The target was a bacterial CdiA-CT RNase A domain-containing protein from Bacillaceae.

Target sequence: MPSKYRLSCLSSSFTDRATAEKVASKVLSNLNNKKAVAAWISNPQSKSKLVLSYEGAEVIGRGVKRDSTTVESMTNARIVLKKDGTGNYILTGYPN

Starting binder sequence: EINFYGYTFYFEKDGEEVAPIPVTKDGDKIEIADDEDLETAARKLDLDEDEIIEILKKAIEEL

Predicted starting complex, target first:
């Protein structure tokens, strides 16, 4: 029974679908990320999800806390893959 | 197609934001982007993972 915490929420989204798809494509085409994905898939002991980071210089998304009017510009993102049988798929992506 | 949104819930303990958990809503269920975030939150808050999932379900319904 927890009662010694406060909960806050940040909502984040990419600028638009084209931006999200471009970020995901860049993440998945990166050579080091391709190696990480291959190792993750080939290891039956690895977790069901793999988180890939994107770090950029341009704003690709924004976030806002629930009770705030302040919008935070975001240049970074996470793309999350999930195992599906012998393959994988993009579960989600979000700026951060 | 990629699911392009995220909610990140932060727990504040002792005046500090701890254990950020990105969450996606899938119908009546929630999906935790990274299971390690849930495990970390359980440890830092001294809660079961199921308790945290219920807290997040309630919070996301209020959005």
């Amino acid at each position: 029974m927890p009662s010694k915490y406060r909960l806050s929420c940040l909502s984040s989204s990419f600028t638009d679908r084209a931006t999200a798809e471009k970020v995901a494509s860049k993440v998945l085409s990166n050579l080091n990320n391709k190696k990480a994905v291959a190792a993750w898939i080939s290891n039956p002991q690895s977790k069901s999800k793999l988180v890939l980071s994107y770090e950029g210089a341009e704003v690709i998304g924004r976030g806002v806390k629930r009770d705030s009017t302040t919008v935070e510009s975001m240049t970074n993102a996470r793309i999350v893959l999930k195992k599906d049988g012998t393959g994988n798929y993009i579960l989600t992506g979000y700026p951060n | 197609e990629i699911n392009f949104y995220g909610y990140t819930f932060y727990f504040e303990k002792d005046g500090e934001e701890v254990a950020p958990i990105p969450v996606t809503k899938d119908g009546d269920k929630i999906e935790i982007a990274d299971d390690e975030d849930l495990e970390t939150a359980a440890r830092k808050l001294d809660l079961d993972e199921d308790e945290i999932i219920e807290i997040l379900k309630k919070a996301i319904e209020e959005l």

All structures and effects on binding described here are a prediction model's presumably reasonable guesses, and none was measured.

Trial 1 made the changes E12D and I32Y in the starting binder, which served as the template. In the binder's first strand, E12 paired with the backbone of target R6 and formed a salt bridge with its side chain, while the backbone of binder I32 hydrogen-bonded to target K49. The changes were predicted to destabilize the complex severely and were discarded. No reliable binding arrangement emerged. The shorter aspartate may have reached the arginine poorly, or the tyrosine may have been too bulky.

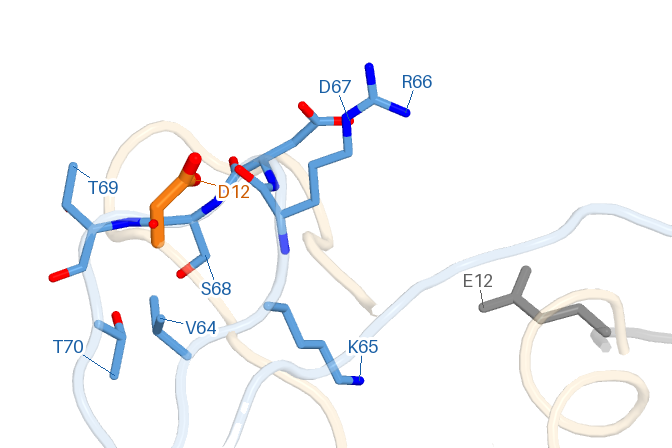
E12D laid onto the earlier pose near target V64 to T70, with the old side chain gray, the new one orange and target residues blue. In every panel, a dashed line is a polar contact in that particular model; a bond that most other predictions lack is treated as absent in the text.

Trial 2 combined Y10T and E62N. Binder Y10 paired with the backbone of target S8 and rested against L10; E62, in the binder's second helix, made a backbone hydrogen bond and a salt bridge to target R66. Predicted stability was essentially unchanged, and the template stayed. Both new residues kept the backbone bonds, suggesting that the aromatic ring and the negative charge were dispensable here.

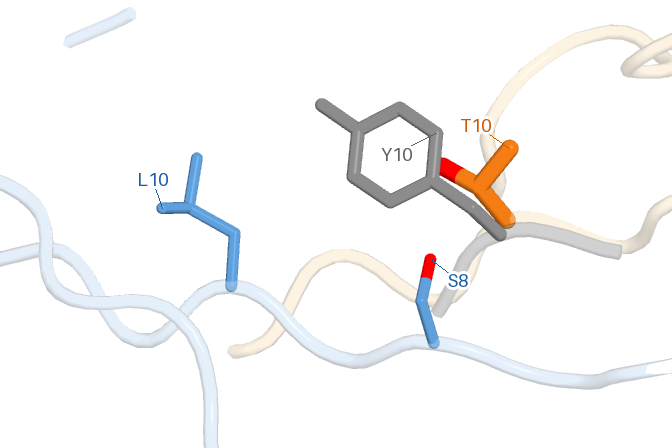
Y10T beside target S8 and L10.

In trial 3 the changes were P22T and L63Q. P22, in the binder's second strand, lay against target Y94, and the terminal L63 against target C9. The pair was predicted to stabilize the complex and entered the template. T22 kept the Y94 contact, while Q63 only grazed target C9 and R66. Binder Y5 gained a backbone hydrogen bond with target G93, and binder T24 met target L91 and T92, although E62 lost its salt bridge. Threonine suits a strand better than proline and may have let this region settle, but neither change was tested alone.

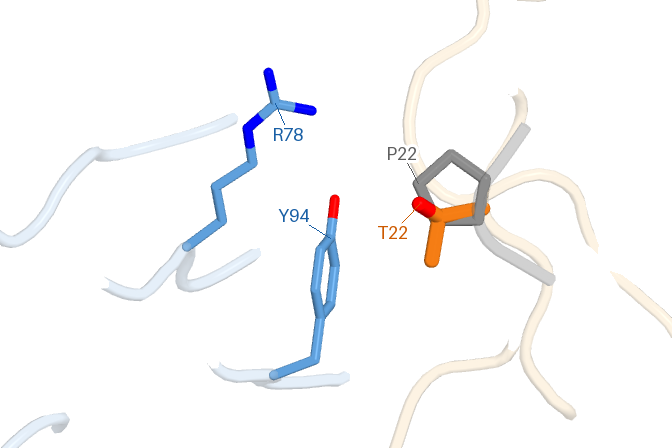
P22T with target R78 and Y94.

Trial 4 altered two loop residues through L47F and Q63R. Binder L47 had only brushed target Y5, as Q63 had target C9 and R66. The complex was predicted to be about as stable as before, so neither change was kept. F47 lay against target P2 and Y5, whereas R63 brought a positive charge close to target R66. Better packing and electrostatic repulsion may have cancelled, or both may have mattered little.

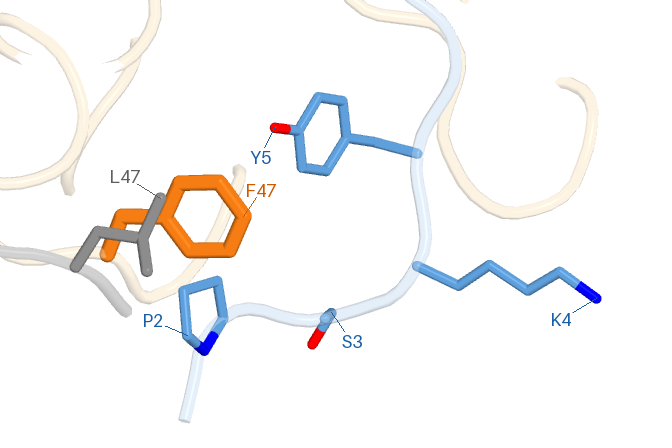
L47F beside target P2, S3, K4 and Y5.

Trial 5 paired K13V with E62N. The binder's loop residue K13 had no lasting contact with the target, and E62 still bonded to target R66 through its backbone. The prediction showed no appreciable shift in stability, and the template was retained. V13 reached target Y5, and N62 let go of R66, which binder Q63 engaged instead. These peripheral contacts appeared to be exchangeable at little cost or benefit.

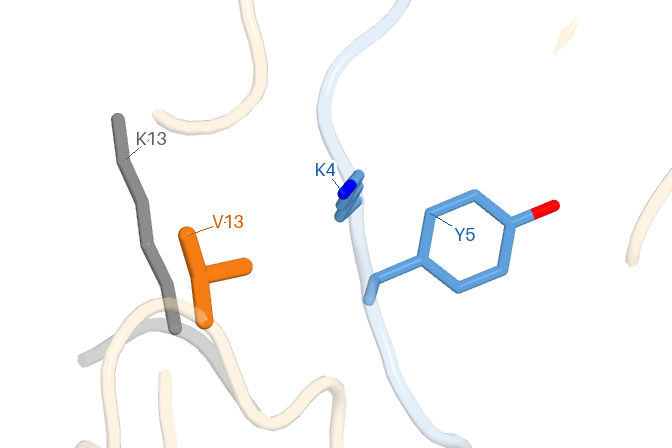
K13V near target K4 and Y5.

Y10T and D35E made up trial 6. Binder Y10 paired with the backbone of target S8, and D35, in the binder's first helix, formed a salt bridge with target K49. Strong destabilization was predicted, and both were dropped. The binder could no longer be placed with confidence. Because Y10T had been tolerated in trial 2, suspicion fell on D35E, which kept the charge but moved it farther from the backbone. The template had changed since then, however, so this remained an inference.

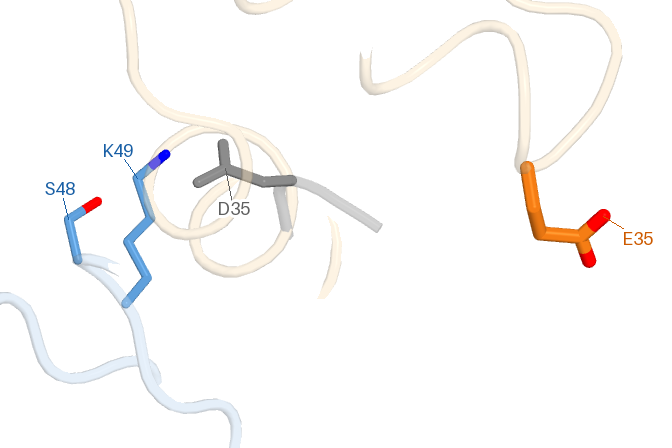
D35E laid onto the earlier pose, with target S48 and K49.

Trial 7 introduced Y5G and K44E. The backbone of binder Y5, at the start of the first strand, hydrogen-bonded to target T92 and G93; K44, in the binder's first helix, had no regular partner on the target. Together the changes were predicted to stabilize the complex, and the variant became the template. G5 touched target S12, S13 and G93 only lightly. Elsewhere, binder Y10 met target R66, binder E17 moved its salt bridge from target K65 to R66, and T22 shifted from target Y94 to T92. Glycine may have eased the strand's fit, although a longer-range effect of the charge reversal was also possible.

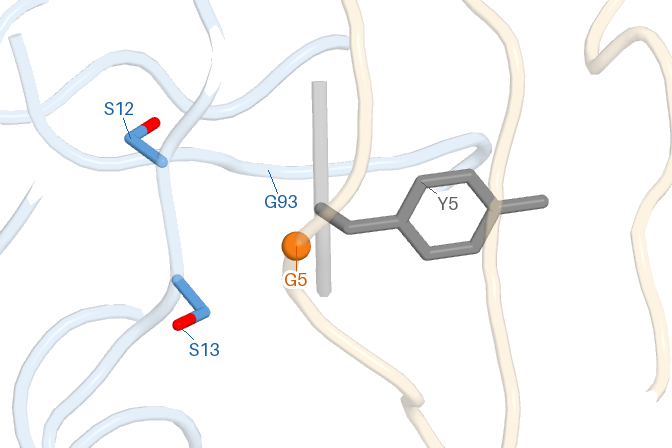
Y5G with target S12, S13 and G93.

Trial 8 tested F9N and T24Q. Binder F9, midway along the first strand, lay on target L7 and C9, while T24 in the second strand now only skimmed target T92. This variant was predicted to destabilize the complex greatly and was set aside. It gave no dependable bound structure. The likelier cause was the replacement of an aromatic ring by a small polar amide over a hydrophobic patch, though T24Q could have contributed.

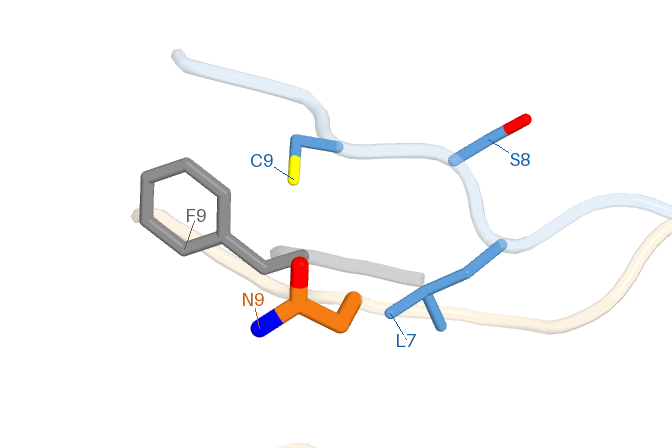
F9N opposite target L7, S8 and C9.

In trial 9, Y7N accompanied E62N. Y7, on the same face of the binder's strand as F9, rested on target C9 and S11; E62 by now made no persistent target contact. A large loss of stability was predicted, leaving the template as it was. No convincing pose was found. Since E62N had appeared in two neutral trials, the missing tyrosine ring was the more plausible explanation.

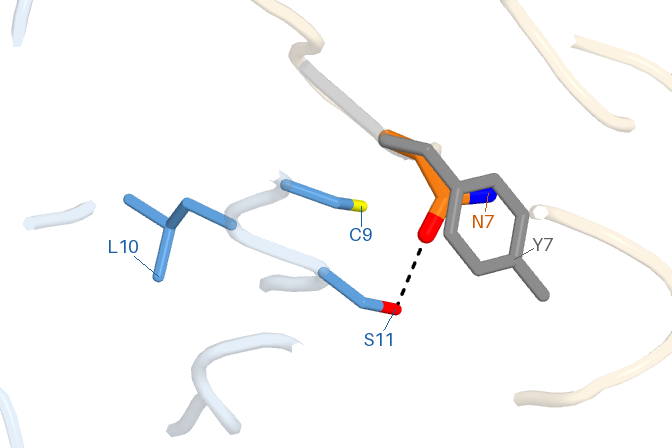
Y7N opposite target C9, L10 and S11.

Trial 10 changed adjacent strand residues with F9W and Y10T. Binder F9 covered target L7 and C9, and Y10 both paired with target S8 and leaned on R66. The changes were predicted to destabilize the complex sharply and were not adopted. The binder's position became uncertain. Taken with trial 8, this suggested that position 9 needed a particular size as well as hydrophobicity, although Y10 might have become more important once it touched R66.

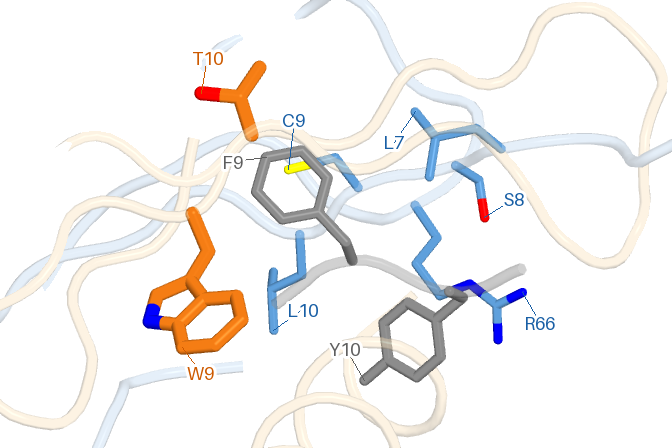
F9W and Y10T laid onto the earlier pose, with target L7 to L10 and R66.

Trial 11 brought in E1W and G5S. The binder's E1 had no settled target contact, and G5 lay just within reach of target S12, S13 and G93. Marked destabilization was predicted, and the variant was rejected. W1 grazed target I90, S5 pressed on target S13, and binder K13 engaged target S3 as binder L47 left it. These contacts did not explain the size of the loss. Position 5 may have favored a backbone shape easiest for glycine, or the tryptophan may have been poorly accommodated.

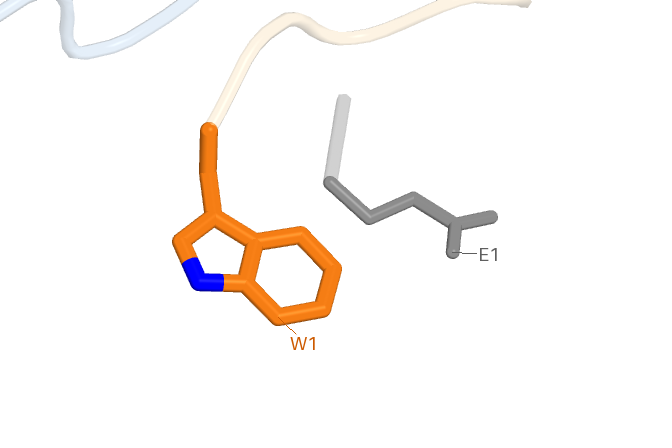
E1W, with the old binder laid onto the new pose and no target residue close enough to draw.

G5H and I55L followed in trial 12. Binder G5 made the same light contacts, and I55, in the second helix, sat against target Y5. The pair was predicted to destabilize the complex, so the template stood. L55 preserved its contact and H5 merely brushed target S12 and S13, but binder T22 and L47 parted from target T92 and S3, respectively. A preference for glycine at position 5 would fit the tyrosine, serine and histidine results, though every comparison included a second change.

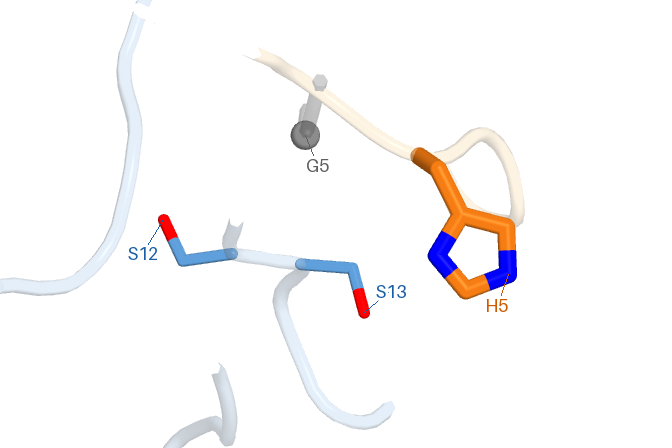
G5H near target S12 and S13, with the old binder laid onto the new pose.

Trial 13 joined E1K to D34P. Binder E1 was unengaged, whereas D34, in the loop before the first helix, formed salt bridges with target K49 and K82 and touched L91. The complex was predicted to be far less stable, and neither change was carried forward. K1 grazed target I90, and P34 held no lasting contact. Binder A33 lost target L91 and binder E36 lost its bridge to K82, although binder D35 gained one to K49. Proline probably both removed a well-placed negative charge and reshaped the loop; a contribution from E1K could not be excluded.

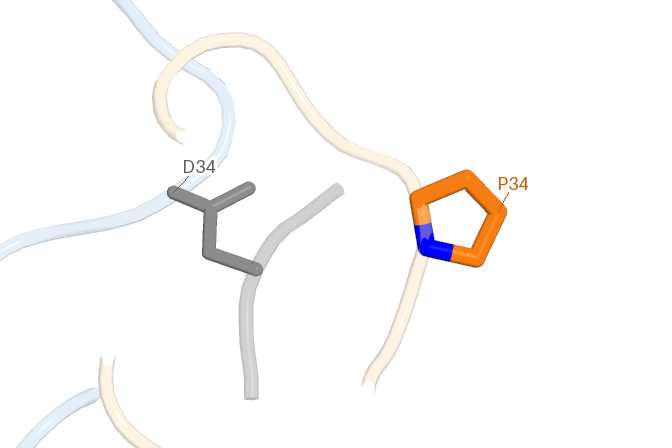
D34P, with the old binder laid onto the new pose and no target residue near enough to show.

Trial 14 combined E1G, at the binder's free amino terminus, with Y7N, where the tyrosine lay over target C9 and S11. The changes were predicted to destabilize the complex heavily and were discarded. As in trial 9, no trustworthy pose resulted. Two such outcomes with different accompanying changes strengthened the inference that the ring of Y7 helped anchor the strand.

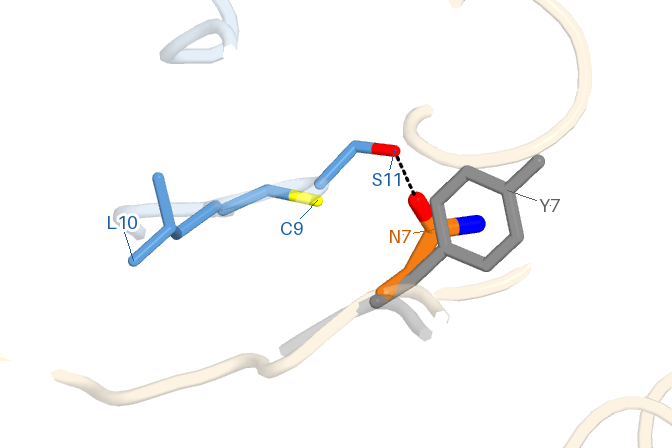
Y7N with target C9, L10 and S11.

In trial 15 the changes were E36H and L47R. E36, in the binder's first helix, hydrogen-bonded to target S48 and formed a salt bridge with K82, while binder L47 touched target S3. Predicted stability fell, and the template was kept. H36 had no steady partner, and R47 lay against target P2 and Y5. Binder Y10 and E17 left target R66, with E17 returning to K65, and T22 moved back to target Y94. The loss of an acid facing the target's lysines was a plausible cause, though not separable from L47R.

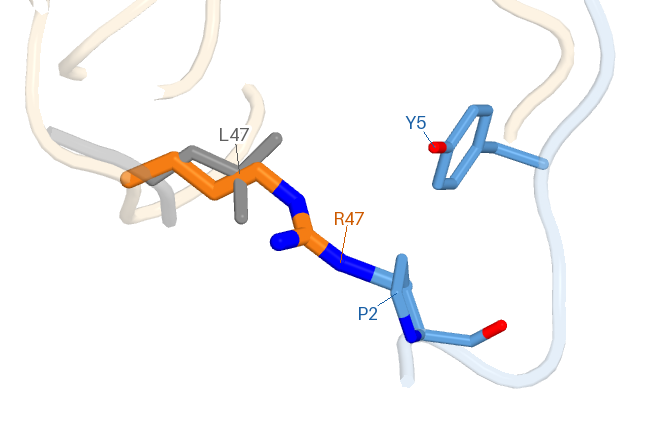
L47R beside target P2 and Y5, with the old binder laid onto the new pose.

Trial 16 made E1S and G6A. Binder E1 lacked a regular target contact, and G6, in the first strand, paired with the backbone of target S12. The changes were predicted to stabilize the complex greatly, and both were adopted. A6 kept the backbone bond and also touched target Y94. S1 only brushed target E21, but its neighbor I2 settled against target A20, E21 and G93. The alanine methyl group may have filled a small space and stiffened the strand, while removing the glutamate may have relieved repulsion from E21. Their shares were unresolved.

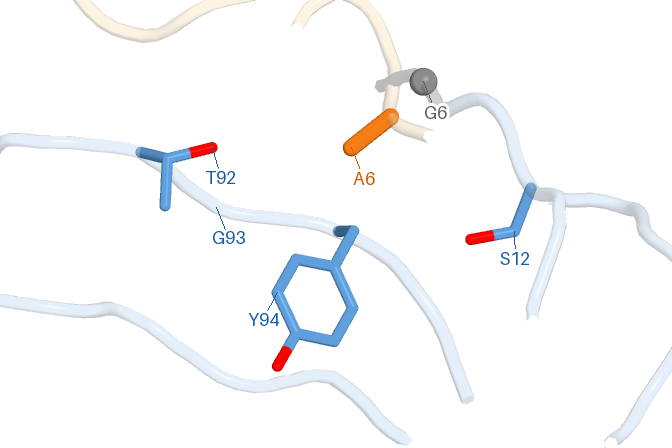
G6A with target S12, T92, G93 and Y94.

This variant was the best overall. It carried E1S, Y5G, G6A, P22T, K44E and L63Q, had a confidently modelled interface, and was predicted to form a much more stable complex than the starting binder.

Final binder sequence: SINFGAYTFYFEKDGEEVAPITVTKDGDKIEIADDEDLETAARELDLDEDEIIEILKKAIEEQ

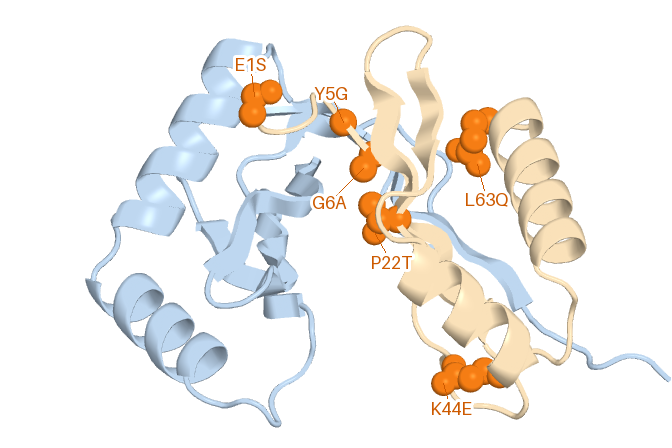
The whole final complex, with the target pale blue, the binder pale orange and side chains that differ from the start as orange spheres.

Above all, the predictions favored a binder strand laid along the target's own, with binder positions 4, 6, 8, 10 and 12 pairing through the backbone with target F14, S12, L10, S8 and R6. Between them, the binder's aromatic Y7, F9 and F11 covered target S11, C9, L7 and Y5. Glycine at binder position 5 and alanine at 6 appeared to suit the start of this strand, with hydrophobic I2 and F4 reaching the target helix from R17 to E21. The predictions also favored acids at binder positions 34 and 36, facing target K49 and K82, and glutamate at 12, facing target R6.

The changes to avoid, each judged from paired substitutions, were a small polar residue at binder position 7 or 9, a larger ring at 9, a side chain at 5, and removal of the acids at 34 or 36. Even altering an acid's length at 12 or 35 accompanied a large predicted loss, whereas extra hydrophobic contacts from binder positions 13 and 47 brought no evident gain.